Q: Which surface does the binder cover? The target is an antitoxin Xre/MbcA/ParS-like toxin-binding domain-containing protein from Geothermobacter hydrogeniphilus, possibly a single domain of it, and the binder is a 69-residue minibinder.

Target sequence: MPDCHSALPDIDLHDVESRCRLAKMIMRLFDHWRLPVRDQAVLLGLSPKSGTTIARYRAGRPFADRQDLLGRAGHLLGIHQALRSIFPHNIELAYRWVSQPNKQFGNTAPIEIMKQGYEGLLRIRRHLELEAP

Starting binder: MDEFIADVLAFARRPNLSEGILQFLIDVLEDYLEKEGDDLDDEEIREIRATIERLKERLREKKEERRRQ

Modelled complex:
């Protein structure tokens, strides 16, 4: 049974254990963001009906070695890292930001933009990186 | 009062918050009053409303400063 390790600096994402660790990190992030499974799937570029695939990642299955999936995972982590730079001592603010309807985004939550596709993830990441100190 | 909202109120006292963060904090607090206001006592409501007004004034000031540039 391949286990994801807790630290992954400078690790080749073609490596299976690295992709296990990435999946674990993303699933924990989705838990903190309190996302329904359909949204978790959409953020990874899967059908909203891919609950079985999400469950397999939670059980320790590595992310597939696909550039779109790994790129999305990278942007999700980048969004979290930017939020932590903005809210370094207020982790709950960092976790709740994506789901808060916001006048900057037409009174929709940023997660709805992120769910529009790969470019939605990038748009939100860039927005947050401009806010970060 | 919700522990998360207490954290928001505390964070709102920080100086030098961007327009985006100011707007986010206002949105959090206004949403909270709309959804949970009936469960709050008058003192809690007054504190939240006062914080919202201070954040809105700071937001107006930042927008005015930006327009002068």
């Amino acid at each position: 049974m391949p286990d994801c390790h807790s630290a992954l600096p400078d690790i080749d994402l073609h490596d299976v254990e690295s992709r296990c660790r990435l999946a674990k990190m993303i699933m924990r992030l989705f838990d903190h963001w309190r996302l329904p499974v359909r949204d978790q799937a959409v953020l990874l570029g899967l059908s909203p009906k891919s609950g079985t695939t999400i469950a397999r990642y939670r059980a320790g299955r590595p992310f597939a070695d696909r550039q779109d999936l790994l790129g999305r995972a990278g942007h999700l982590l980048g969004i979290h890292q930017a939020l932590r730079s903005i809210f370094p001592h207020n982790i709950e603010l960092a976790y709740r930001w994506v789901s808060q309807p916001n006048k900057q985004f037409g009174n929709t939550a940023p997660i709805e933009i992120m769910k529009q596709g790969y470019e939605g993830l990038l748009r939100i990441r860039r927005h947050l990186e401009l806010e970060a100190p | 009062m919700d522990e998360f909202i207490a954290d928001v109120l505390a964070f709102a006292r920080r100086p030098n918050l961007s327009e985006g963060i100011l707007q986010f904090l206002i949105d959090v607090l206004e949403d909270y009053l709309e959804k949970e206001g009936d469960d709050l006592d008058d003192e809690e409501i007054r504190e939240i409303r006062a914080t919202i007004e201070r954040l809105k004034e700071r937001l107006r000031e930042k927008k005015e400063e930006r327009r002068r540039q």

A: It covers a hydrophobic patch formed by the target's I86, F87, L93 and W97, bordered by polar residues including E92, R96, Q100, K103 and E131. The binder meets it with its first two helices and the loop between them. All structures and outcomes here come from computation, not from experiment. Each variant is compared with the template, the best design up to that point.

Q: What does G20Y do, in the binder's second helix?

A: G20 only grazes the target's Q104 and E131. With tyrosine, the modelled interaction gets much weaker, and the binder has no reliable placement. There may be too little room for a ring where glycine has no side chain.

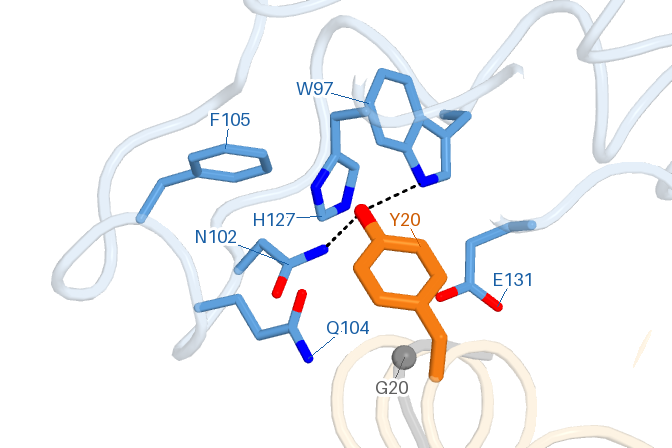
G20Y near the target's W97, Q104 and E131, with the old side chain gray, the new one orange and target residues blue. Only one of the repeated predictions is pictured each time, with dashes for its possible hydrogen bonds; the text goes by what most predictions agree on, which may be fewer bonds.

Q: And D27Q, further along that helix?

A: D27 forms a salt bridge with the target's K103 and a hydrogen bond to its backbone. The variant comes out behind in the prediction. Q27 bonds to the backbone of the target's P101 instead, and the binder's E30 also loses its salt bridge to K103. Removing negative charge beside a lysine probably contributes.

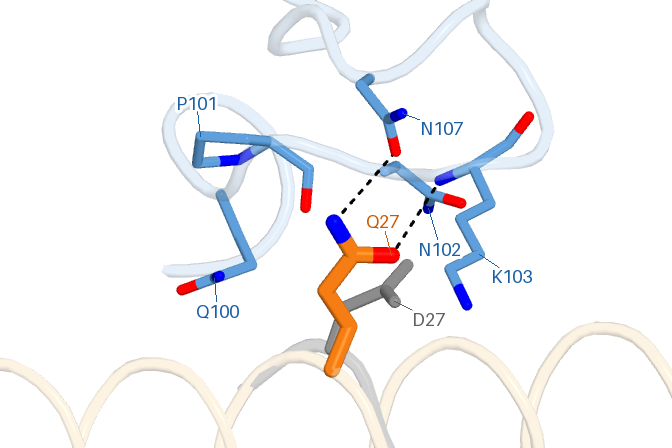
D27Q with the target's P101, N102 and K103.

Q: How does V8M/D31K fare?

A: V8, in the first helix, rests against the target's L93, while D31, in the second, just brushes Q100. The modelled interface deteriorates sharply, leaving no dependable pose. Methionine might crowd L93, or lysine might be unwelcome near the target's K103, but the effects cannot be separated.

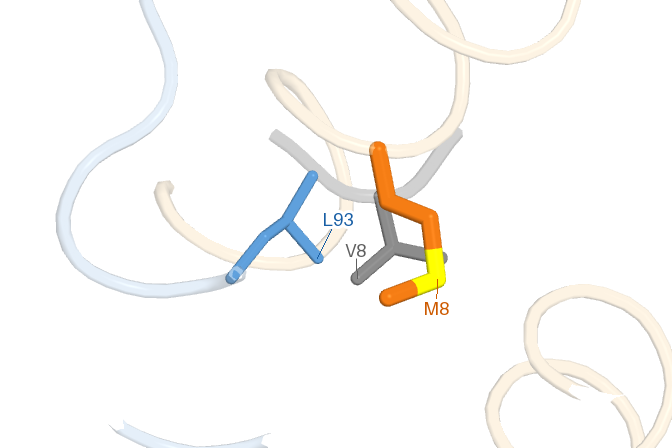
V8M beside the target's L93.

Q: What about L17Y, in the connecting loop?

A: L17 has no steady contact with the target. This variant falls far behind in the prediction, and its position on the target is uncertain. The contacts do not explain why.

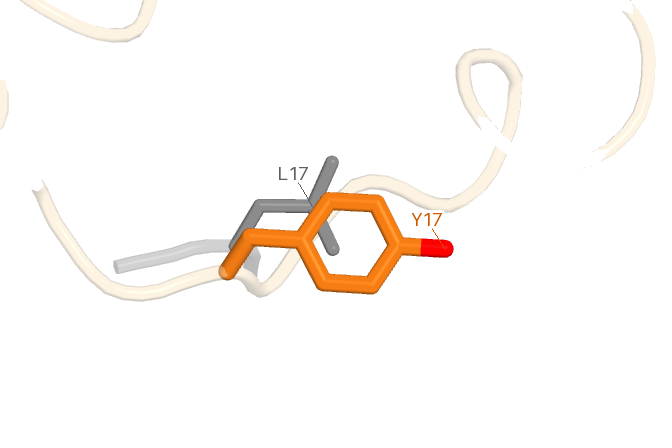
L17Y, with no target residue near enough to be drawn.

Q: What happens with F4N/F11V?

A: Both are in the first helix, where F4 lies against the target's E92, L93 and R96, and F11 against F87 and L93. The modelled interaction becomes far weaker, with no trustworthy arrangement of the complex. Losing both rings likely leaves L93 poorly covered, though either replacement could be responsible.

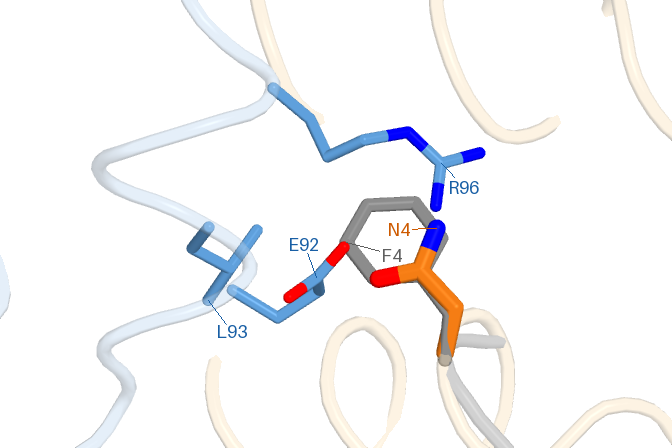
F4N, overlaid on the template's pose, with the target's E92, L93 and R96.

Q: And F24L/D27E?

A: F24 sits in the middle of the site, touching the target's F87, L93, W97 and Q100, and D27 pairs with K103. The modelled interface deteriorates badly, and no convincing pose emerges. Both replacements keep the general chemistry, which suggests that shape matters: leucine may underfill the site, or glutamate may reach too far.

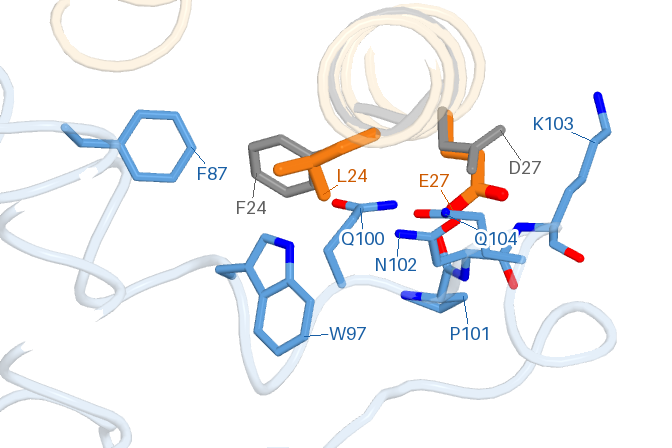
F24L/D27E, overlaid on the template's pose, with the target's F87, W97, Q100 and K103.

Q: How about F4R/D27Y?

A: F4 covers the target's E92, L93 and R96, and D27 holds K103. The pair comes out far behind in the prediction, without a settled binding position. Arginine could be repelled by R96 and tyrosine cannot form the salt bridge, so each is a plausible cause.

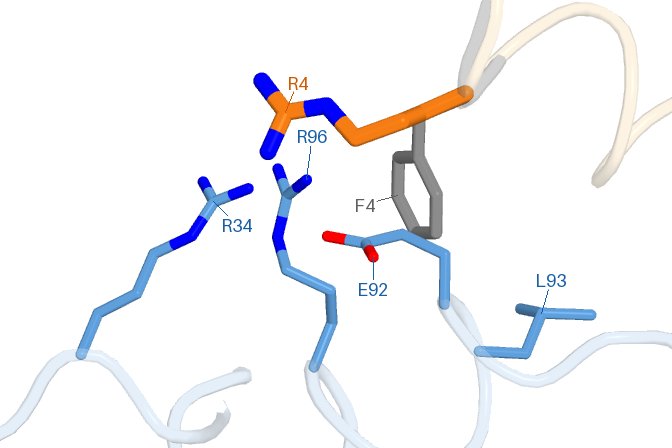
F4R, overlaid on the template's pose, with the target's E92, L93 and R96.

Q: What comes of F11S/I21A?

A: F11 touches the target's F87 and L93, and I21, in the second helix, touches I86 and F87. The modelled interaction gets stronger, and this variant becomes the template. S11 only skims the target's N90 and L93, while A21 keeps contact with F87. The backbones of the binder's G20 and A21 now hydrogen-bond to E131, and its R14 leans on H89 and bonds to it, although V8 loses contact with L93. Smaller side chains may let the loop region settle closer, but neither replacement can be credited alone.

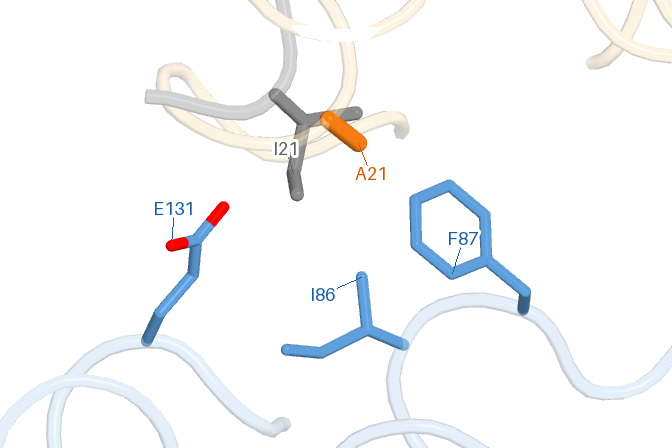
I21A with the target's I86, F87 and E131.

Q: What does R14T/D31H do on this template?

A: R14, in the loop, has that contact and hydrogen bond with the target's H89, and D31 hardly reaches Q100. A large deterioration of the modelled interface follows, and the pose becomes unreliable. Threonine is probably too short to reach H89, though the histidine may also contribute.

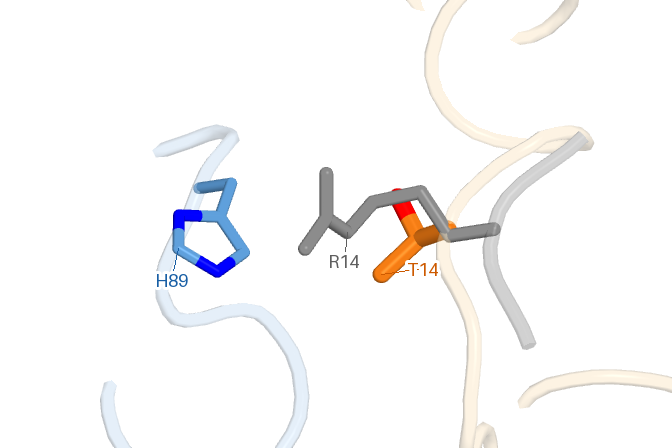
R14T beside the target's H89.

Q: And D27Q in this background?

A: Here D27 hydrogen-bonds to the backbone of the target's K103. The modelled interaction gets weaker. Q27 bonds to the target's N107 and the backbones of P101 and K103, and rests against N102 and K103, while the binder's S11 gains a bond to N90. However, the binder's Q23 loses contact with K103, and F24 with L93. The added hydrogen bonds apparently do not repay the lost packing and charge.

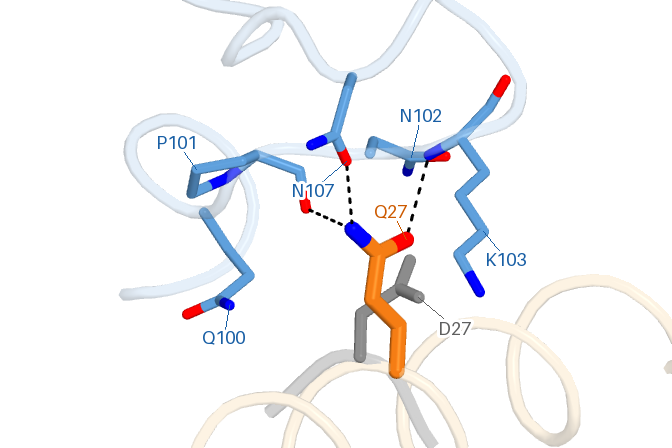
D27Q with the target's P101, N102, K103 and N107.

Q: What is the effect of S18D?

A: S18, in the loop, hydrogen-bonds to the target's E131. The prediction puts this variant far behind and cannot place it with confidence. The likely reason is that a hydrogen-bond donor gives way to a negative charge facing another negative charge.

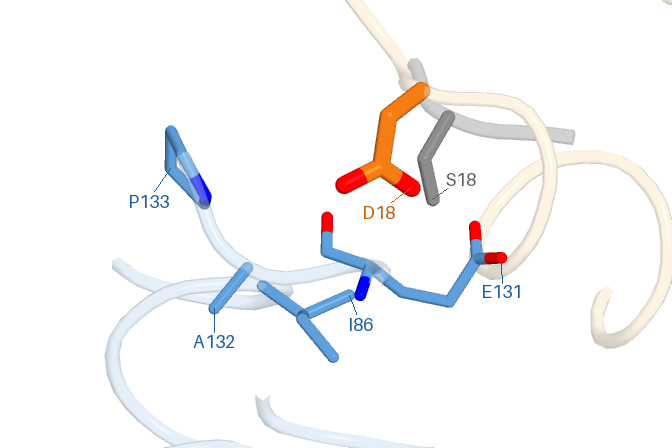
S18D with the target's I86, E131 and P133.

Q: How does F24G fare?

A: The F24 ring contacts the target's F87, L93, W97 and Q100. Without it, the modelled interaction is much weaker and no credible pose remains. Glycine presumably leaves a hole at the center of the interface, and it may loosen the helix too.

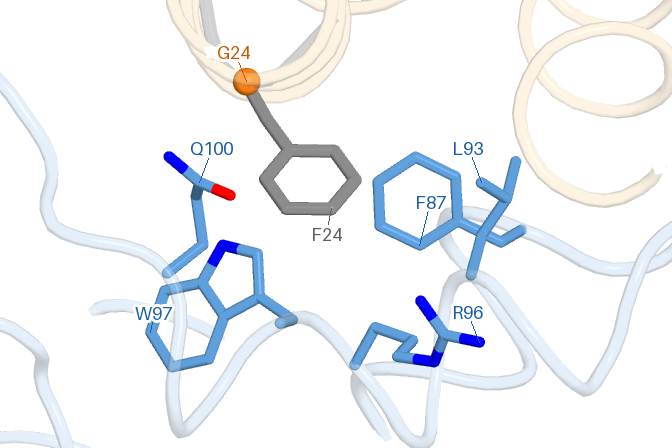
F24G, overlaid on the template's pose, with the target's F87, L93, W97 and Q100.

Q: And F24Y?

A: It replaces the same ring among F87, L93, W97 and Q100. The modelled interface improves greatly, making this the new template. Y24 keeps all those contacts and adds hydrogen bonds to the backbone of the target's L93 and W97, and the binder's V8 regains contact with L93. The hydroxyl seems to find polar partners without disturbing the fit of the ring.

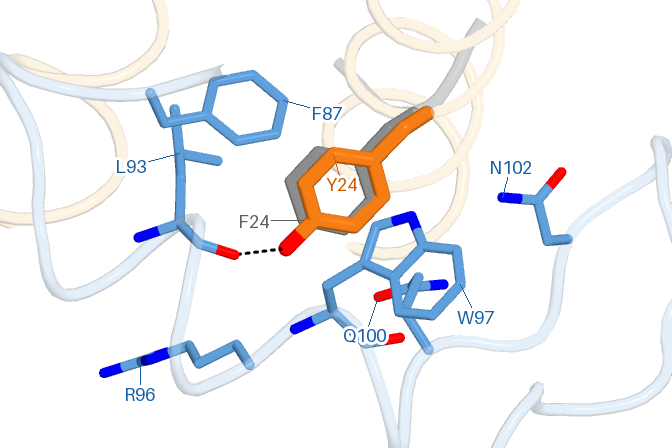
F24Y with the target's F87, L93, W97 and Q100.

Q: What about Y24W/D31L?

A: Y24 supplies that packing and those backbone bonds, while D31 has only a glancing contact with the target's Q100. The variant comes out far behind in the prediction. W24 touches the same residues without the hydrogen bonds, and L31 meets the target's P101. The binder's F4 shifts from E92 toward Q100, V8 leaves L93, and S18 trades its bond to E131 for contact with P133. The larger ring may push the binder out of register, though leucine could share the blame.

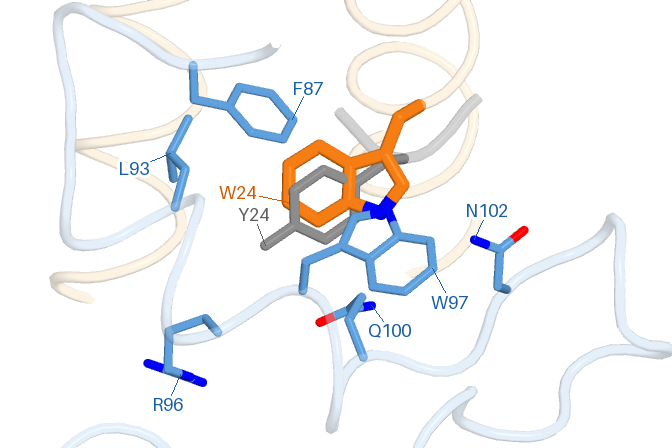
Y24W with the target's F87, L93, W97 and Q100.

Q: What happens with F4Q?

A: F4 lies across the target's E92, L93 and R96. The modelled interaction weakens greatly, and Q4 retains only a faint contact with R96. A broad ring probably covers L93 and the nonpolar stems of its charged neighbors in a way that a flexible polar side chain cannot.

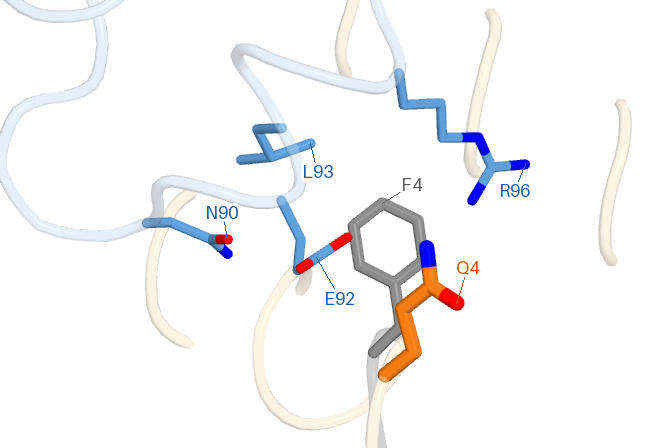
F4Q with the target's E92, L93 and R96.

Q: And A21T/Y24F?

A: A21 touches the target's F87, and Y24 fills the central site while bonding to the backbone of L93 and W97. The modelled interface deteriorates markedly. T21 still touches F87 and F24 keeps the ring contacts, but the hydrogen bonds are gone. Given the earlier F24Y comparison, the missing hydroxyl could account for this, leaving threonine's effect unclear.

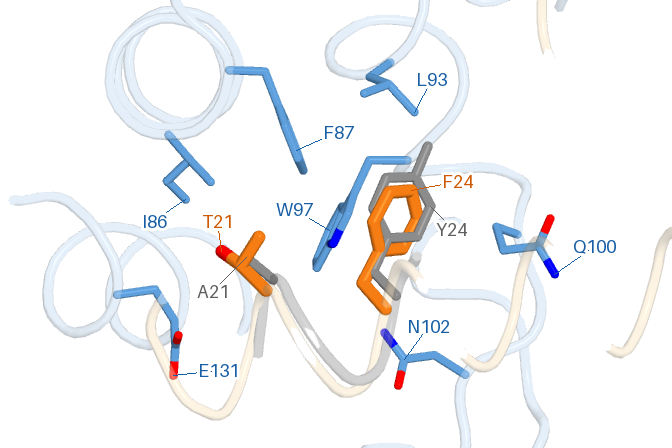
A21T/Y24F with the target's F87, L93, W97 and E131.

Q: What does L17Y do on the current template?

A: L17 still makes no consistent contact with the target. This variant comes out ahead in the prediction and becomes the template. Y17 lies against the target's F87, as does the binder's L25 now. The same replacement did very poorly in the starting design, so its value depends on its surroundings. Perhaps the smaller residues at binder positions 11 and 21 make room for the ring, although F24Y is also present.

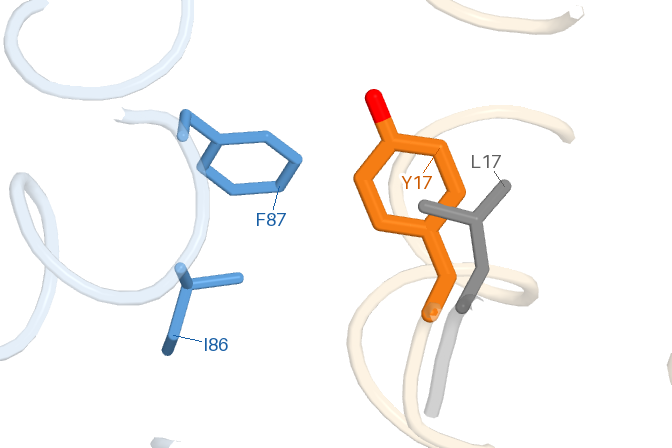
L17Y with the target's I86 and F87.

Q: Which design is best overall?

A: The one carrying F11S/L17Y/I21A/F24Y. Its modelled interaction is much stronger than that of the starting design, and its interface is predicted with confidence.

Final binder: MDEFIADVLASARRPNYSEGALQYLIDVLEDYLEKEGDDLDDEEIREIRATIERLKERLREKKEERRRQ

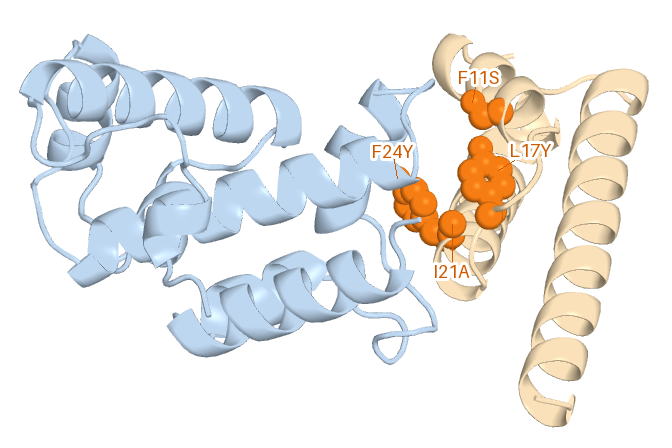
The whole final complex, with the target pale blue, the binder pale orange and the side chains that differ from the start as orange spheres.

Q: What does this target want from a binder?

A: The predictions favor tyrosine at binder position 24, combining packing against the target's F87, L93 and W97 with hydrogen bonds to its backbone. They also favor phenylalanine at position 4, over L93 and R96. The binder's V8 and L25 add hydrophobic contact, and a tyrosine at 17 helps cover F87 once Y24 and the small S11 and A21 are in place.

Around the rim, the preferred binder residues are S18 and G20 at the target's E131, D27 at K103 and, less certainly, R14 at H89. The predictions argue against shrinking the ring at 24 or dropping its hydroxyl, and against a polar residue at 4, a bulky ring at 20, an acid at 18 or glutamine at 27.